# Side-chain replacements in a minibinder against a Ruminococcus DUF4375 protein

An acidic surface interrupted by hydrophobic groups poses a double problem: a binder must cover the nonpolar patches without leaving nearby carboxylates short of partners. The DUF4375 domain-containing protein from Ruminococcus presents such a site, approached here by a helical minibinder of 94 residues. All structures and outcomes below come from computation, and none is measured in an assay.

Target sequence: MNSIWNDYKEDLLEKEYLDAEEIFIAVFSETYRHTSPNAKLFTDLYNWYTCGIEDGMYQFFEFEYRTIDSLSDLGRVVKTYLGDSAYDCFQKCITTLMPLVYSDSPDSAAIDEISESMDAFFTKNEKALLHGIKIYLLEEGDKIAAEIGW

Starting binder: GRVEREIEYEIRYITYLFKQAPRLLRQVKYFVKWYLKYTSRHHGEEERREGNRARDEFVEDSREKFERIARELEEHLERLEELLEEYEREARRR

In silico complex, binder last:
């Protein structure tokens, strides 16, 4: 284990919350995402979170969904590290919003209503979600660091 | 119709590409802040090599991401132009 990961882990232990970009940059590069399954899973979680905060879940299905390796694994880490409320949001995203977005005859009013509810969830819970991402890195980060040779 | 839907898709994707640039700039800001702090804390030769390796990897990764955004923007603007020409041809036939 190298000094970069140890230094970053010390920062994580000192801070209550980190910006998602800070966490993402400190852990790994694009190259590591292609060679480390655990780095890729973290990237998938980060992409879901970022789309929820900045883009809306409609754009998640347009531009990011096909890059997700495993929805099952993603759902598991959302539940484990971000909590039951985040998991409920994730499940609603997959079971309710996704069929509406991919419908041949999209119900714009239904899409807008669900999207607004999800936007509100992410905005209201941003700090709690970032805290969960911190916990994920504290619990799984040694494994990611080992896979990427840190 | 089909052409109009494809035009709307391209506009959304181009907009998405422009959103990526400020996100990358925030990552650059954080990395520089971390790197300056790391370098000031760690003076051993091995620690310095590790920090410099991370710096080089980050810079290469960031360059590749900015280059991809630029390449995709050019490709999708060209696609948009093709669709607009197709739309004009269809409108002329009516």
């Amino acid at each position: 284990m190298n000094s970069i990961w140890n230094d970053y882990k010390e920062d994580l232990l000192e801070k209550e919350y980190l910006d998602a970009e800070e966490i993402f940059i400190a852990v790994f590069s694009e190259t590591y995402r292609h060679t480390s399954p655990n780095a890729k899973l973290f990237t998938d979680l980060y992409n879901w979170y970022t789309c929820g905060i900045e883009d809306g879940m409609y754009q998640f299905f347009e531009f990011e969904y096909r890059t997700i390796d495993s929805l099952s694994d993603l759902g598991r880490v959302v539940k484990t590290y971000l909590g039951d409320s985040a998991y409920d949001c994730f499940q609603k995203c997959i079971t309710t919003l996704m069929p509406l977005v991919y419908s041949d005859s999209p119900d714009s009013a239904a899409i807008d209503e669900i999207s607004e509810s999800m936007d509100a969830f992410f905005t209201k819970n941003e700090k709690a979600l970032l805290h969960g991402i911190k916990i994920y890195l504290l619990e799984e980060g040694d494994k990611i660091a080992a896979e990427i040779g840190w | 119709g089909r052409v109009e839907r494809e035009i709307e898709y391209e506009i959304r994707y181009i907009t998405y590409l422009f959103k990526q640039a400020p996100r990358l700039l925030r990552q650059v800001k954080y990395f520089v802040k971390w790197y300056l702090k790391y370098t000031s804390r760690h003076h051993g030769e091995e620690e310095r090599r590790e920090g410099n390796r991370a710096r080089d990897e980050f810079v290469e990764d960031s360059r590749e991401k900015f280059e991809r955004i630029a390449r995709e923007l050019e490709e999708h603007l060209e696609r948009l132009e093709e669709l607009l020409e197709e739309y004009e041809r269809e409108a002329r036939r009516r």

The binder's first helix lies along the site, while its second touches the target around Ser3 and Tyr32. Each trial is compared with the template, the best design so far, which changes only where stated. Residues belong to the binder unless assigned to the target.

## Tyr16→Asn/Lys33→His

Once Tyr16→Asn/Lys33→His is adopted, the binder is predicted to bind much more loosely. On the first helix, Tyr16 covers target Phe63 and Glu64 and hydrogen-bonds to the latter. The shorter asparagine keeps Phe63 but bonds to target Gln59 instead, and Lys19 loses its salt bridge to target Asp55. Neither residue at 33 makes steady contact, so position 16 is the likelier cause.

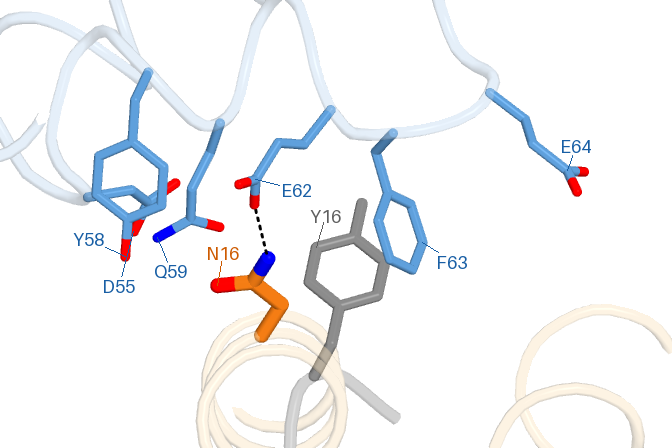
Tyr16→Asn near target Gln59, Phe63 and Glu64, with the old side chain gray, the new one orange and target residues blue. The close-ups each come from a single predicted structure, whose polar contacts are dashed; a bond that most other predictions lack is treated as absent in the text.

## Tyr9→Asn/Glu57→Gln

With Tyr9→Asn/Glu57→Gln, predicted affinity worsens. Asn9 gives up the tyrosine's packing against target Phe63. On the second helix, Gln57 still rests on target Tyr32 but loses the hydrogen bond, perhaps because an amide is a weaker acceptor than a carboxylate. Either loss could be responsible.

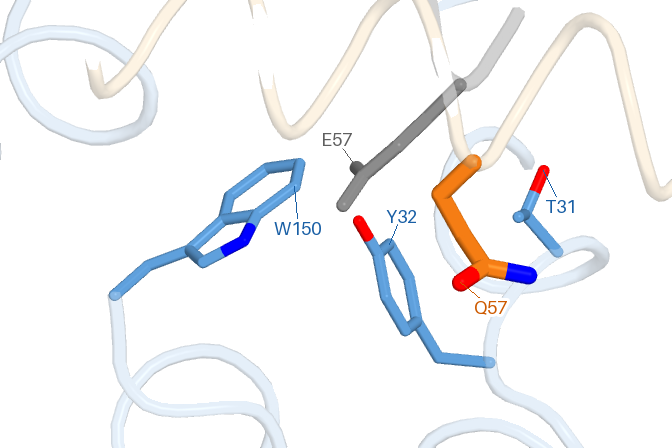
Glu57→Gln beside target Thr31, Tyr32 and Trp150.

## Val28→Thr/Phe31→Tyr/Arg41→Tyr

If Val28→Thr/Phe31→Tyr/Arg41→Tyr is introduced, the prediction is impaired binding. Tyr31 gains packing on target Phe24, and position 28 stays out of contact. Arg41, late in the first helix, bridges target Asp7 and Asp11, whereas the neutral tyrosine engages neither. The lost charge pairing plausibly outweighs the added packing.

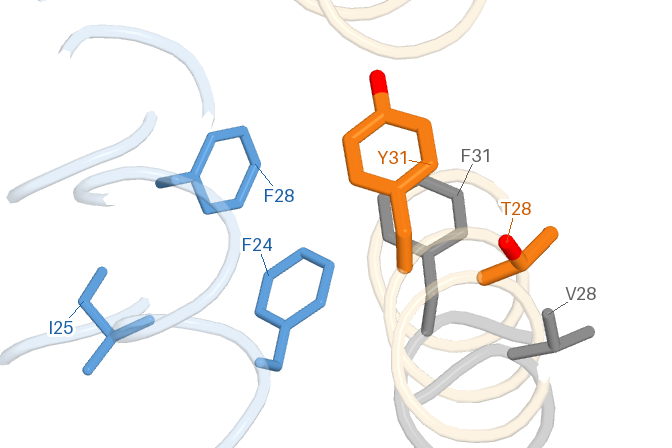
Phe31→Tyr and Val28→Thr, with target Phe24, Ile25 and Phe28.

## Tyr9→Ala/Arg26→His

The Tyr9→Ala/Arg26→His variant is expected to hold the target more loosely. Alanine, like asparagine, leaves target Phe63 without its partner at position 9. Histidine, shorter than arginine and mostly uncharged, loses both the packing on target Glu21 and the salt bridge to target Glu54.

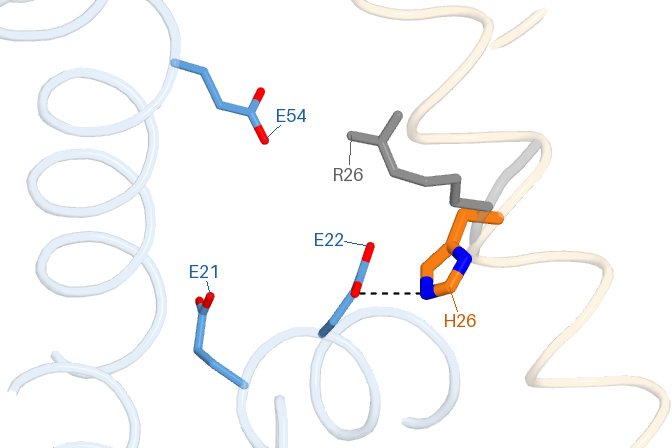
Arg26→His near target Glu21, Glu22 and Glu54.

## Tyr16→Ala/Glu50→Ala

Modelled affinity falls with Tyr16→Ala/Glu50→Ala. Ala16 touches target Gln59 and Phe63 but no longer Glu64. On the second helix, Ala50 cannot make the glutamate's hydrogen bonds to target Ser3 and only grazes target Ile4. Tyr9, Lys19 and Arg41 also lose contacts, suggesting that the truncations are felt along the interface.

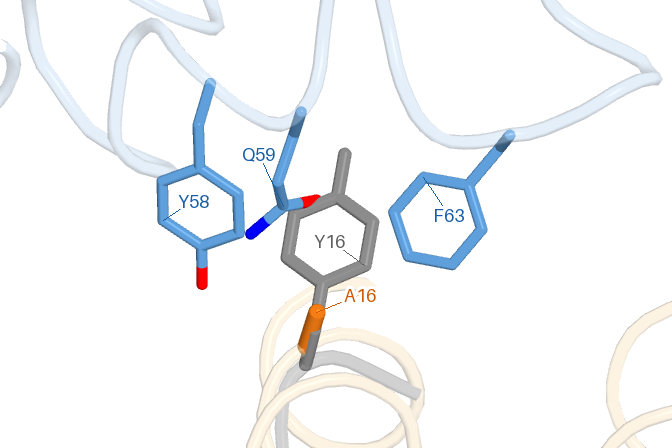
Tyr16→Ala with target Tyr58, Gln59 and Phe63, the old binder being laid onto the new pose.

## Tyr13→Phe/Arg23→Phe/Lys65→Glu

For Tyr13→Phe/Arg23→Phe/Lys65→Glu, the computed verdict is severe impairment. Phe13 preserves packing on target Phe63. Arg23, however, lies against target Thr50 and forms salt bridges with target Glu54 and Asp55, and phenylalanine retains none of this. Removing that cation probably matters most, although Glu65 also reverses a charge at the edge of the site.

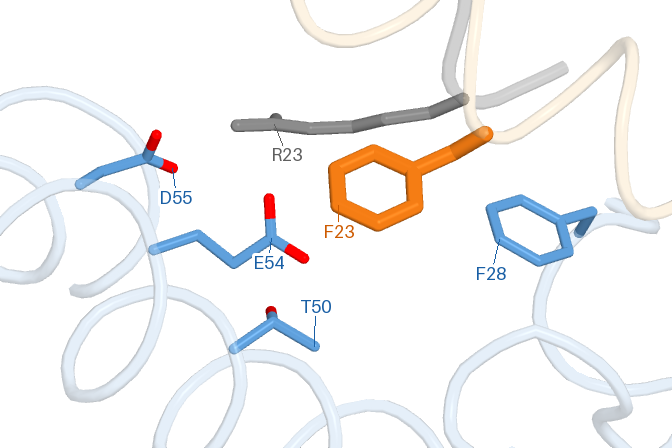
Arg23→Phe among target Thr50, Glu54 and Asp55.

## Tyr30→Trp/Ala54→Ser/Lys65→Glu

Once Tyr30→Trp/Ala54→Ser/Lys65→Glu is in place, predicted binding is far looser. Trp30 keeps the packing on target Glu22, hydrogen-bonds to it and reaches target Tyr8, so its contacts do not explain the decline. Ser54, like alanine, merely brushes target Ile4. Glu65 sits close to target Glu30, making repulsion a plausible contributor.

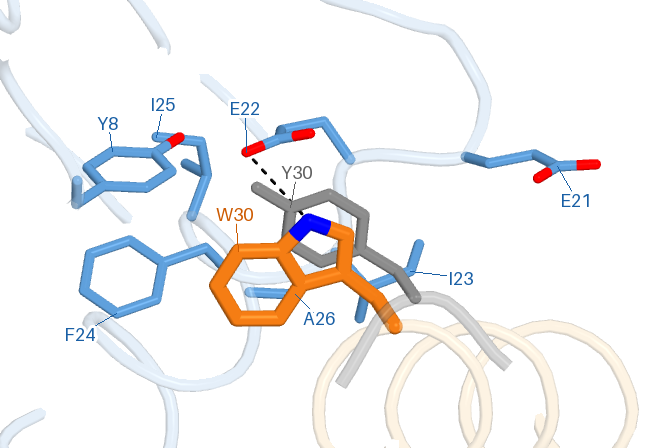
Tyr30→Trp with target Tyr8, Glu22 and Phe24.

## Tyr13→Arg/Lys37→Arg/Glu57→His

Under Tyr13→Arg/Lys37→Arg/Glu57→His, predicted affinity is about maintained. Arg13 still packs on target Phe63, so that contact does not require a ring. Arg37 keeps the salt bridge to target Asp11 and adds one to Asp7. His57 loses the hydrogen bond to target Tyr32 but packs on it and on Thr31. Gains and losses may cancel.

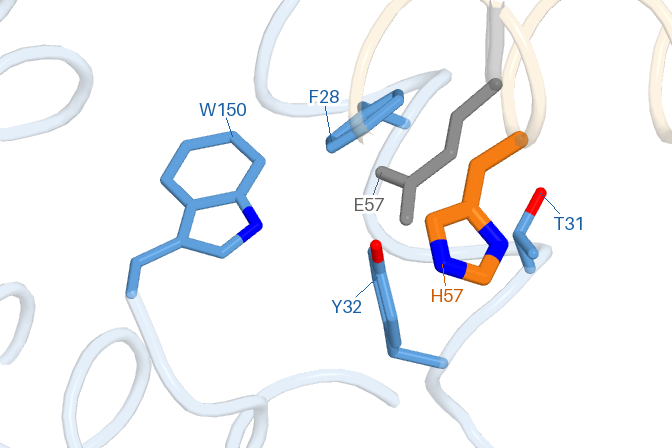
Glu57→His beside target Thr31, Tyr32 and Trp150.

## Tyr16→Leu/Glu57→Tyr

If Tyr16→Leu/Glu57→Tyr is made, binding is expected to suffer. Leu16 packs on target Tyr58, Gln59, Glu62 and Phe63 but abandons Glu64, while Tyr57 packs on target Thr31 and Tyr32 without a hydrogen bond. The pose shifts, breaking the salt bridges from Lys19 to target Asp55 and from Arg23 to target Glu54. Broader packing apparently cannot replace these polar links.

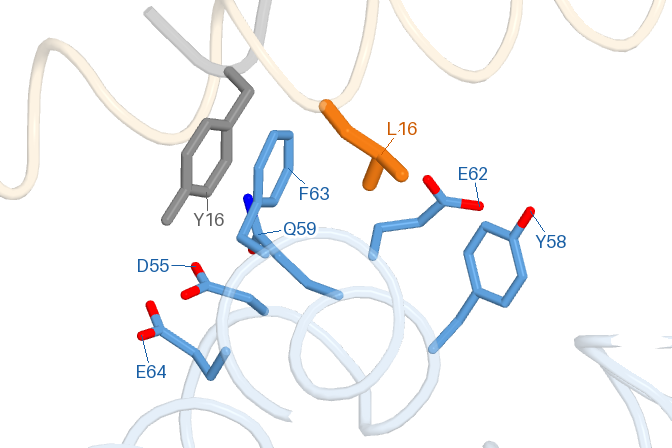
Tyr16→Leu among target Tyr58, Gln59, Glu62, Phe63 and Glu64.

## Arg23→Thr/Gln27→Asn/Asp61→Gln

With Arg23→Thr/Gln27→Asn/Asp61→Gln, the modelled binder grips more loosely. Asn27 gains packing on target Ala26, and Gln61 on target Thr31, but Thr23 makes no steady contact. The pose moves, and Arg26 also loses target Glu54. As with phenylalanine at 23, leaving the target's acidic pair without that arginine seems costly.

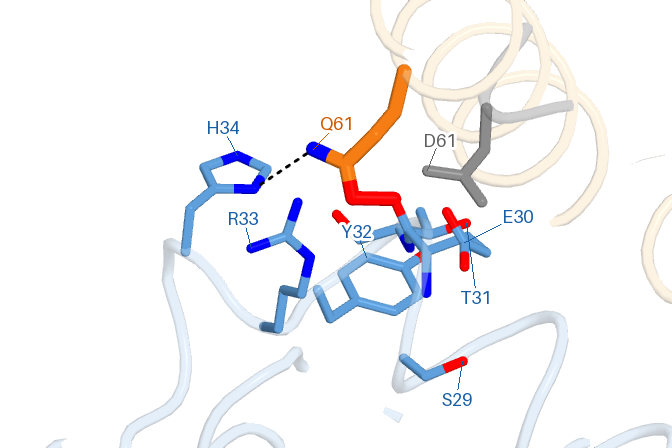
Asp61→Gln near target Glu30, Thr31 and Tyr32.

## Tyr38→Phe/Glu60→Ala/Asp61→Phe

Computed affinity is essentially unchanged by Tyr38→Phe/Glu60→Ala/Asp61→Phe. Lacking the hydroxyl, Phe38 loses the hydrogen bond to target Ser3 but packs on Ser3, Ile4 and Asp7. Phe61 lies on target Glu30 and Thr31, where aspartate made only glancing contact with Thr31. Position 60 stays clear of the target. The lost bond appears dispensable or compensated.

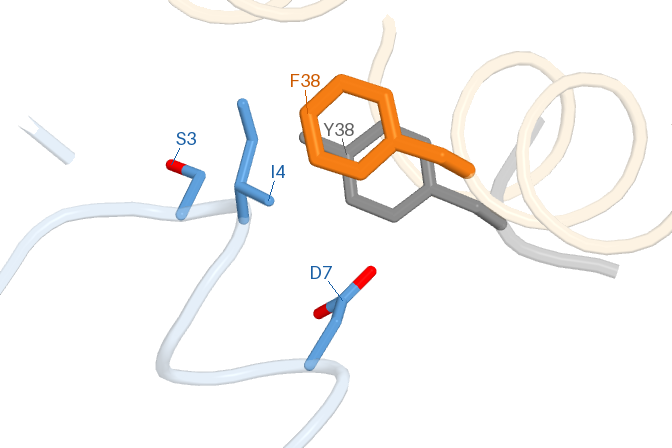
Tyr38→Phe against target Ser3, Ile4 and Asp7.

## Lys33→Glu/Tyr38→Asn

For Lys33→Glu/Tyr38→Asn, the predicted verdict is no appreciable change. Position 33 again makes no steady contact. Asn38 only skims target Asp7 and Asp11, and His42, in the binder's loop, loses its bond to Asp7. New contacts elsewhere, including a salt bridge from Asp61 to target Arg33, may compensate. A ring at 38 seems inessential in this template.

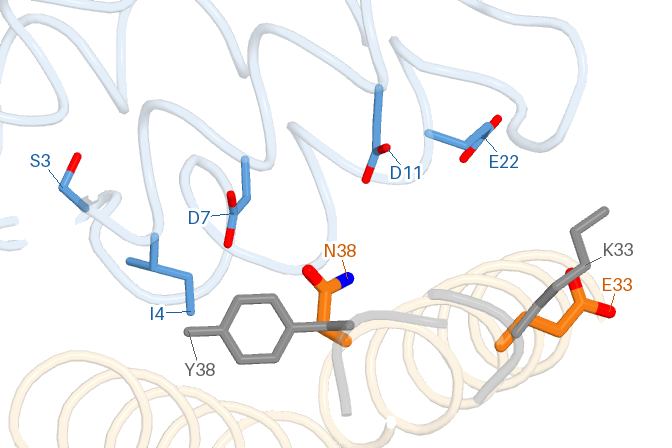
Tyr38→Asn and Lys33→Glu, with target Ser3, Ile4, Asp7, Asp11 and Glu22.

## Trp34→Leu/Tyr38→Phe

Once Trp34→Leu/Tyr38→Phe is adopted, the binder is predicted to bind more tightly, and this variant becomes the template. Trp34 packs only on target Ile4, whereas the smaller leucine also reaches target Asp7 and Tyr8. Phe38 rests on target Ser3 and Ile4. Tyr30 gains packing on target Tyr8 and a hydrogen bond to Asp11, although Arg41 loses that aspartate. Less bulk may let the helices settle together, but neither replacement is tested alone.

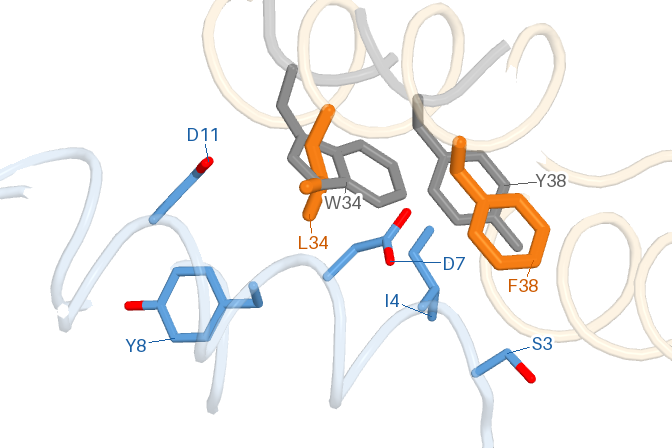
Trp34→Leu and Tyr38→Phe along target Ser3, Ile4, Asp7, Tyr8 and Asp11.

## Tyr30→Ile/Asp61→Phe

With Tyr30→Ile/Asp61→Phe, expected affinity declines. Ile30 packs on target Glu21, Glu22 and Phe24 but loses Tyr8 and has no hydroxyl to offer Asp11. In this template, Asp61 hydrogen-bonds to the target at Glu30 and Thr31, and phenylalanine retains only the packing there. Gln27 also loses its bond to target Tyr46, so several polar losses may share the cost.

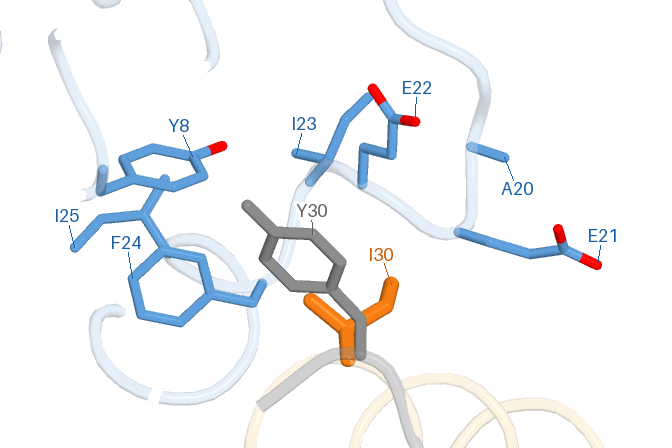
Tyr30→Ile near target Tyr8, Glu21, Glu22 and Phe24.

## Leu25→Ala/Leu34→Trp/Glu57→Asp

If Leu25→Ala/Leu34→Trp/Glu57→Asp is introduced, modelled binding is impaired. The restored tryptophan again touches only target Ile4, giving up Asp7 and Tyr8. The shorter Asp57 keeps the hydrogen bond to target Tyr32 but loses one that Glu57 now makes to target Trp150. Position 25 has no steady target contact. The result fits a preference for leucine at 34 without isolating it.

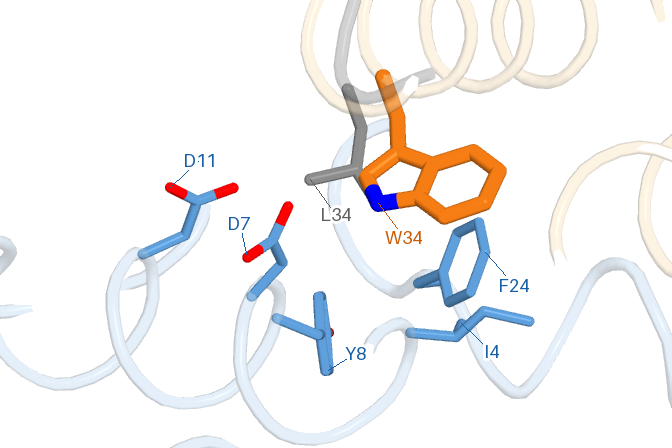
Leu34→Trp with target Ile4, Asp7 and Tyr8.

## Glu47→Asp/Asp61→Phe/Arg94→Gln

The Glu47→Asp/Asp61→Phe/Arg94→Gln variant is computed to bind more tightly and is carried forward as the template. On the second helix, Asp47 hydrogen-bonds to target Ser3, which glutamate scarcely reached. Phe61 trades the aspartate's hydrogen bonds for packing on target Phe28, Thr31 and Tyr32, and Phe58 gains target Phe24. The terminal position 94 makes no steady contact. Phe61 has now accompanied neutral, unfavorable and favorable outcomes, so any benefit probably depends on context, perhaps on reaching the target's aromatic rings.

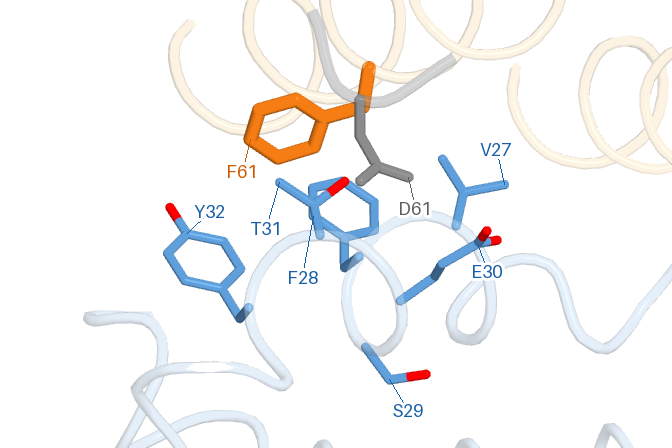
Asp61→Phe beside target Phe28, Thr31 and Tyr32.

## Tyr30→Ile/Leu34→Trp

Predicted affinity drops sharply with Tyr30→Ile/Leu34→Trp. Ile30 packs on target Ala20, Ile23 and Phe24, losing Tyr8, Glu22 and the bond to Asp11. Trp34 keeps target Ile4 and Phe24 but loses Asp7 and Tyr8. The pose shifts, and Tyr16, Lys19 and Arg23 each shed a contact. Since neither position now covers target Tyr8, that ring may help fix the binder's placement.

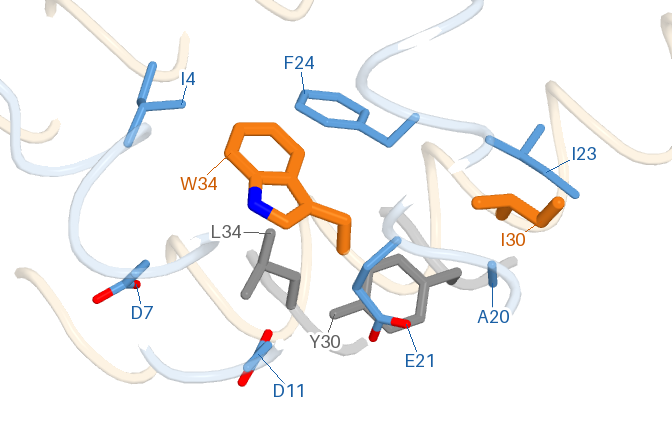
Tyr30→Ile and Leu34→Trp among target Ile4, Asp7, Asp11, Ile23 and Phe24.

## The resulting design

The best design carries Trp34→Leu/Tyr38→Phe/Glu47→Asp/Asp61→Phe/Arg94→Gln. It is predicted to bind far better than the starting binder, with a confidently modelled interface.

Final binder: GRVEREIEYEIRYITYLFKQAPRLLRQVKYFVKLYLKFTSRHHGEEDRREGNRARDEFVEFSREKFERIARELEEHLERLEELLEEYEREARRQ

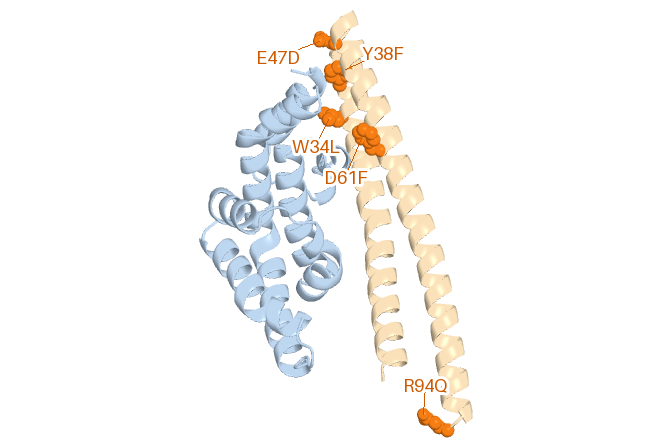
The final complex, with the target pale blue, the binder pale orange and side chains that differ from the start as orange spheres.

## What the target asks of a binder

Because the replacements come in groups, preferences at single positions remain inferences. The predictions favor long cations facing the target's acids: Arg23 and Arg26 at Glu54, Lys19 at Asp55, and Arg41 with lysine or arginine at 37 around Asp7 and Asp11. They also favor tyrosines at 9 and 16 over target Phe63, the latter bonding to target Glu64, and Tyr30 spanning target Tyr8 and Asp11.

Nonpolar packing appears best served by a compact leucine at 34, against target Ile4 and Tyr8, and by Phe58 and Phe61 over the target's Phe24, Phe28 and Tyr32. Asp47, Glu50 and Glu57 supply hydrogen bonds alongside, while positions 13, 33 and 38 seem more tolerant.

The predictions disfavor uncharged residues at 23, 26 or 41, smaller side chains at 9 or 16, isoleucine at 30, tryptophan at 34, and an acid at 65 facing target Glu30. Added packing generally fails to raise predicted affinity when the binder also gives up its charge pairs with this acidic surface.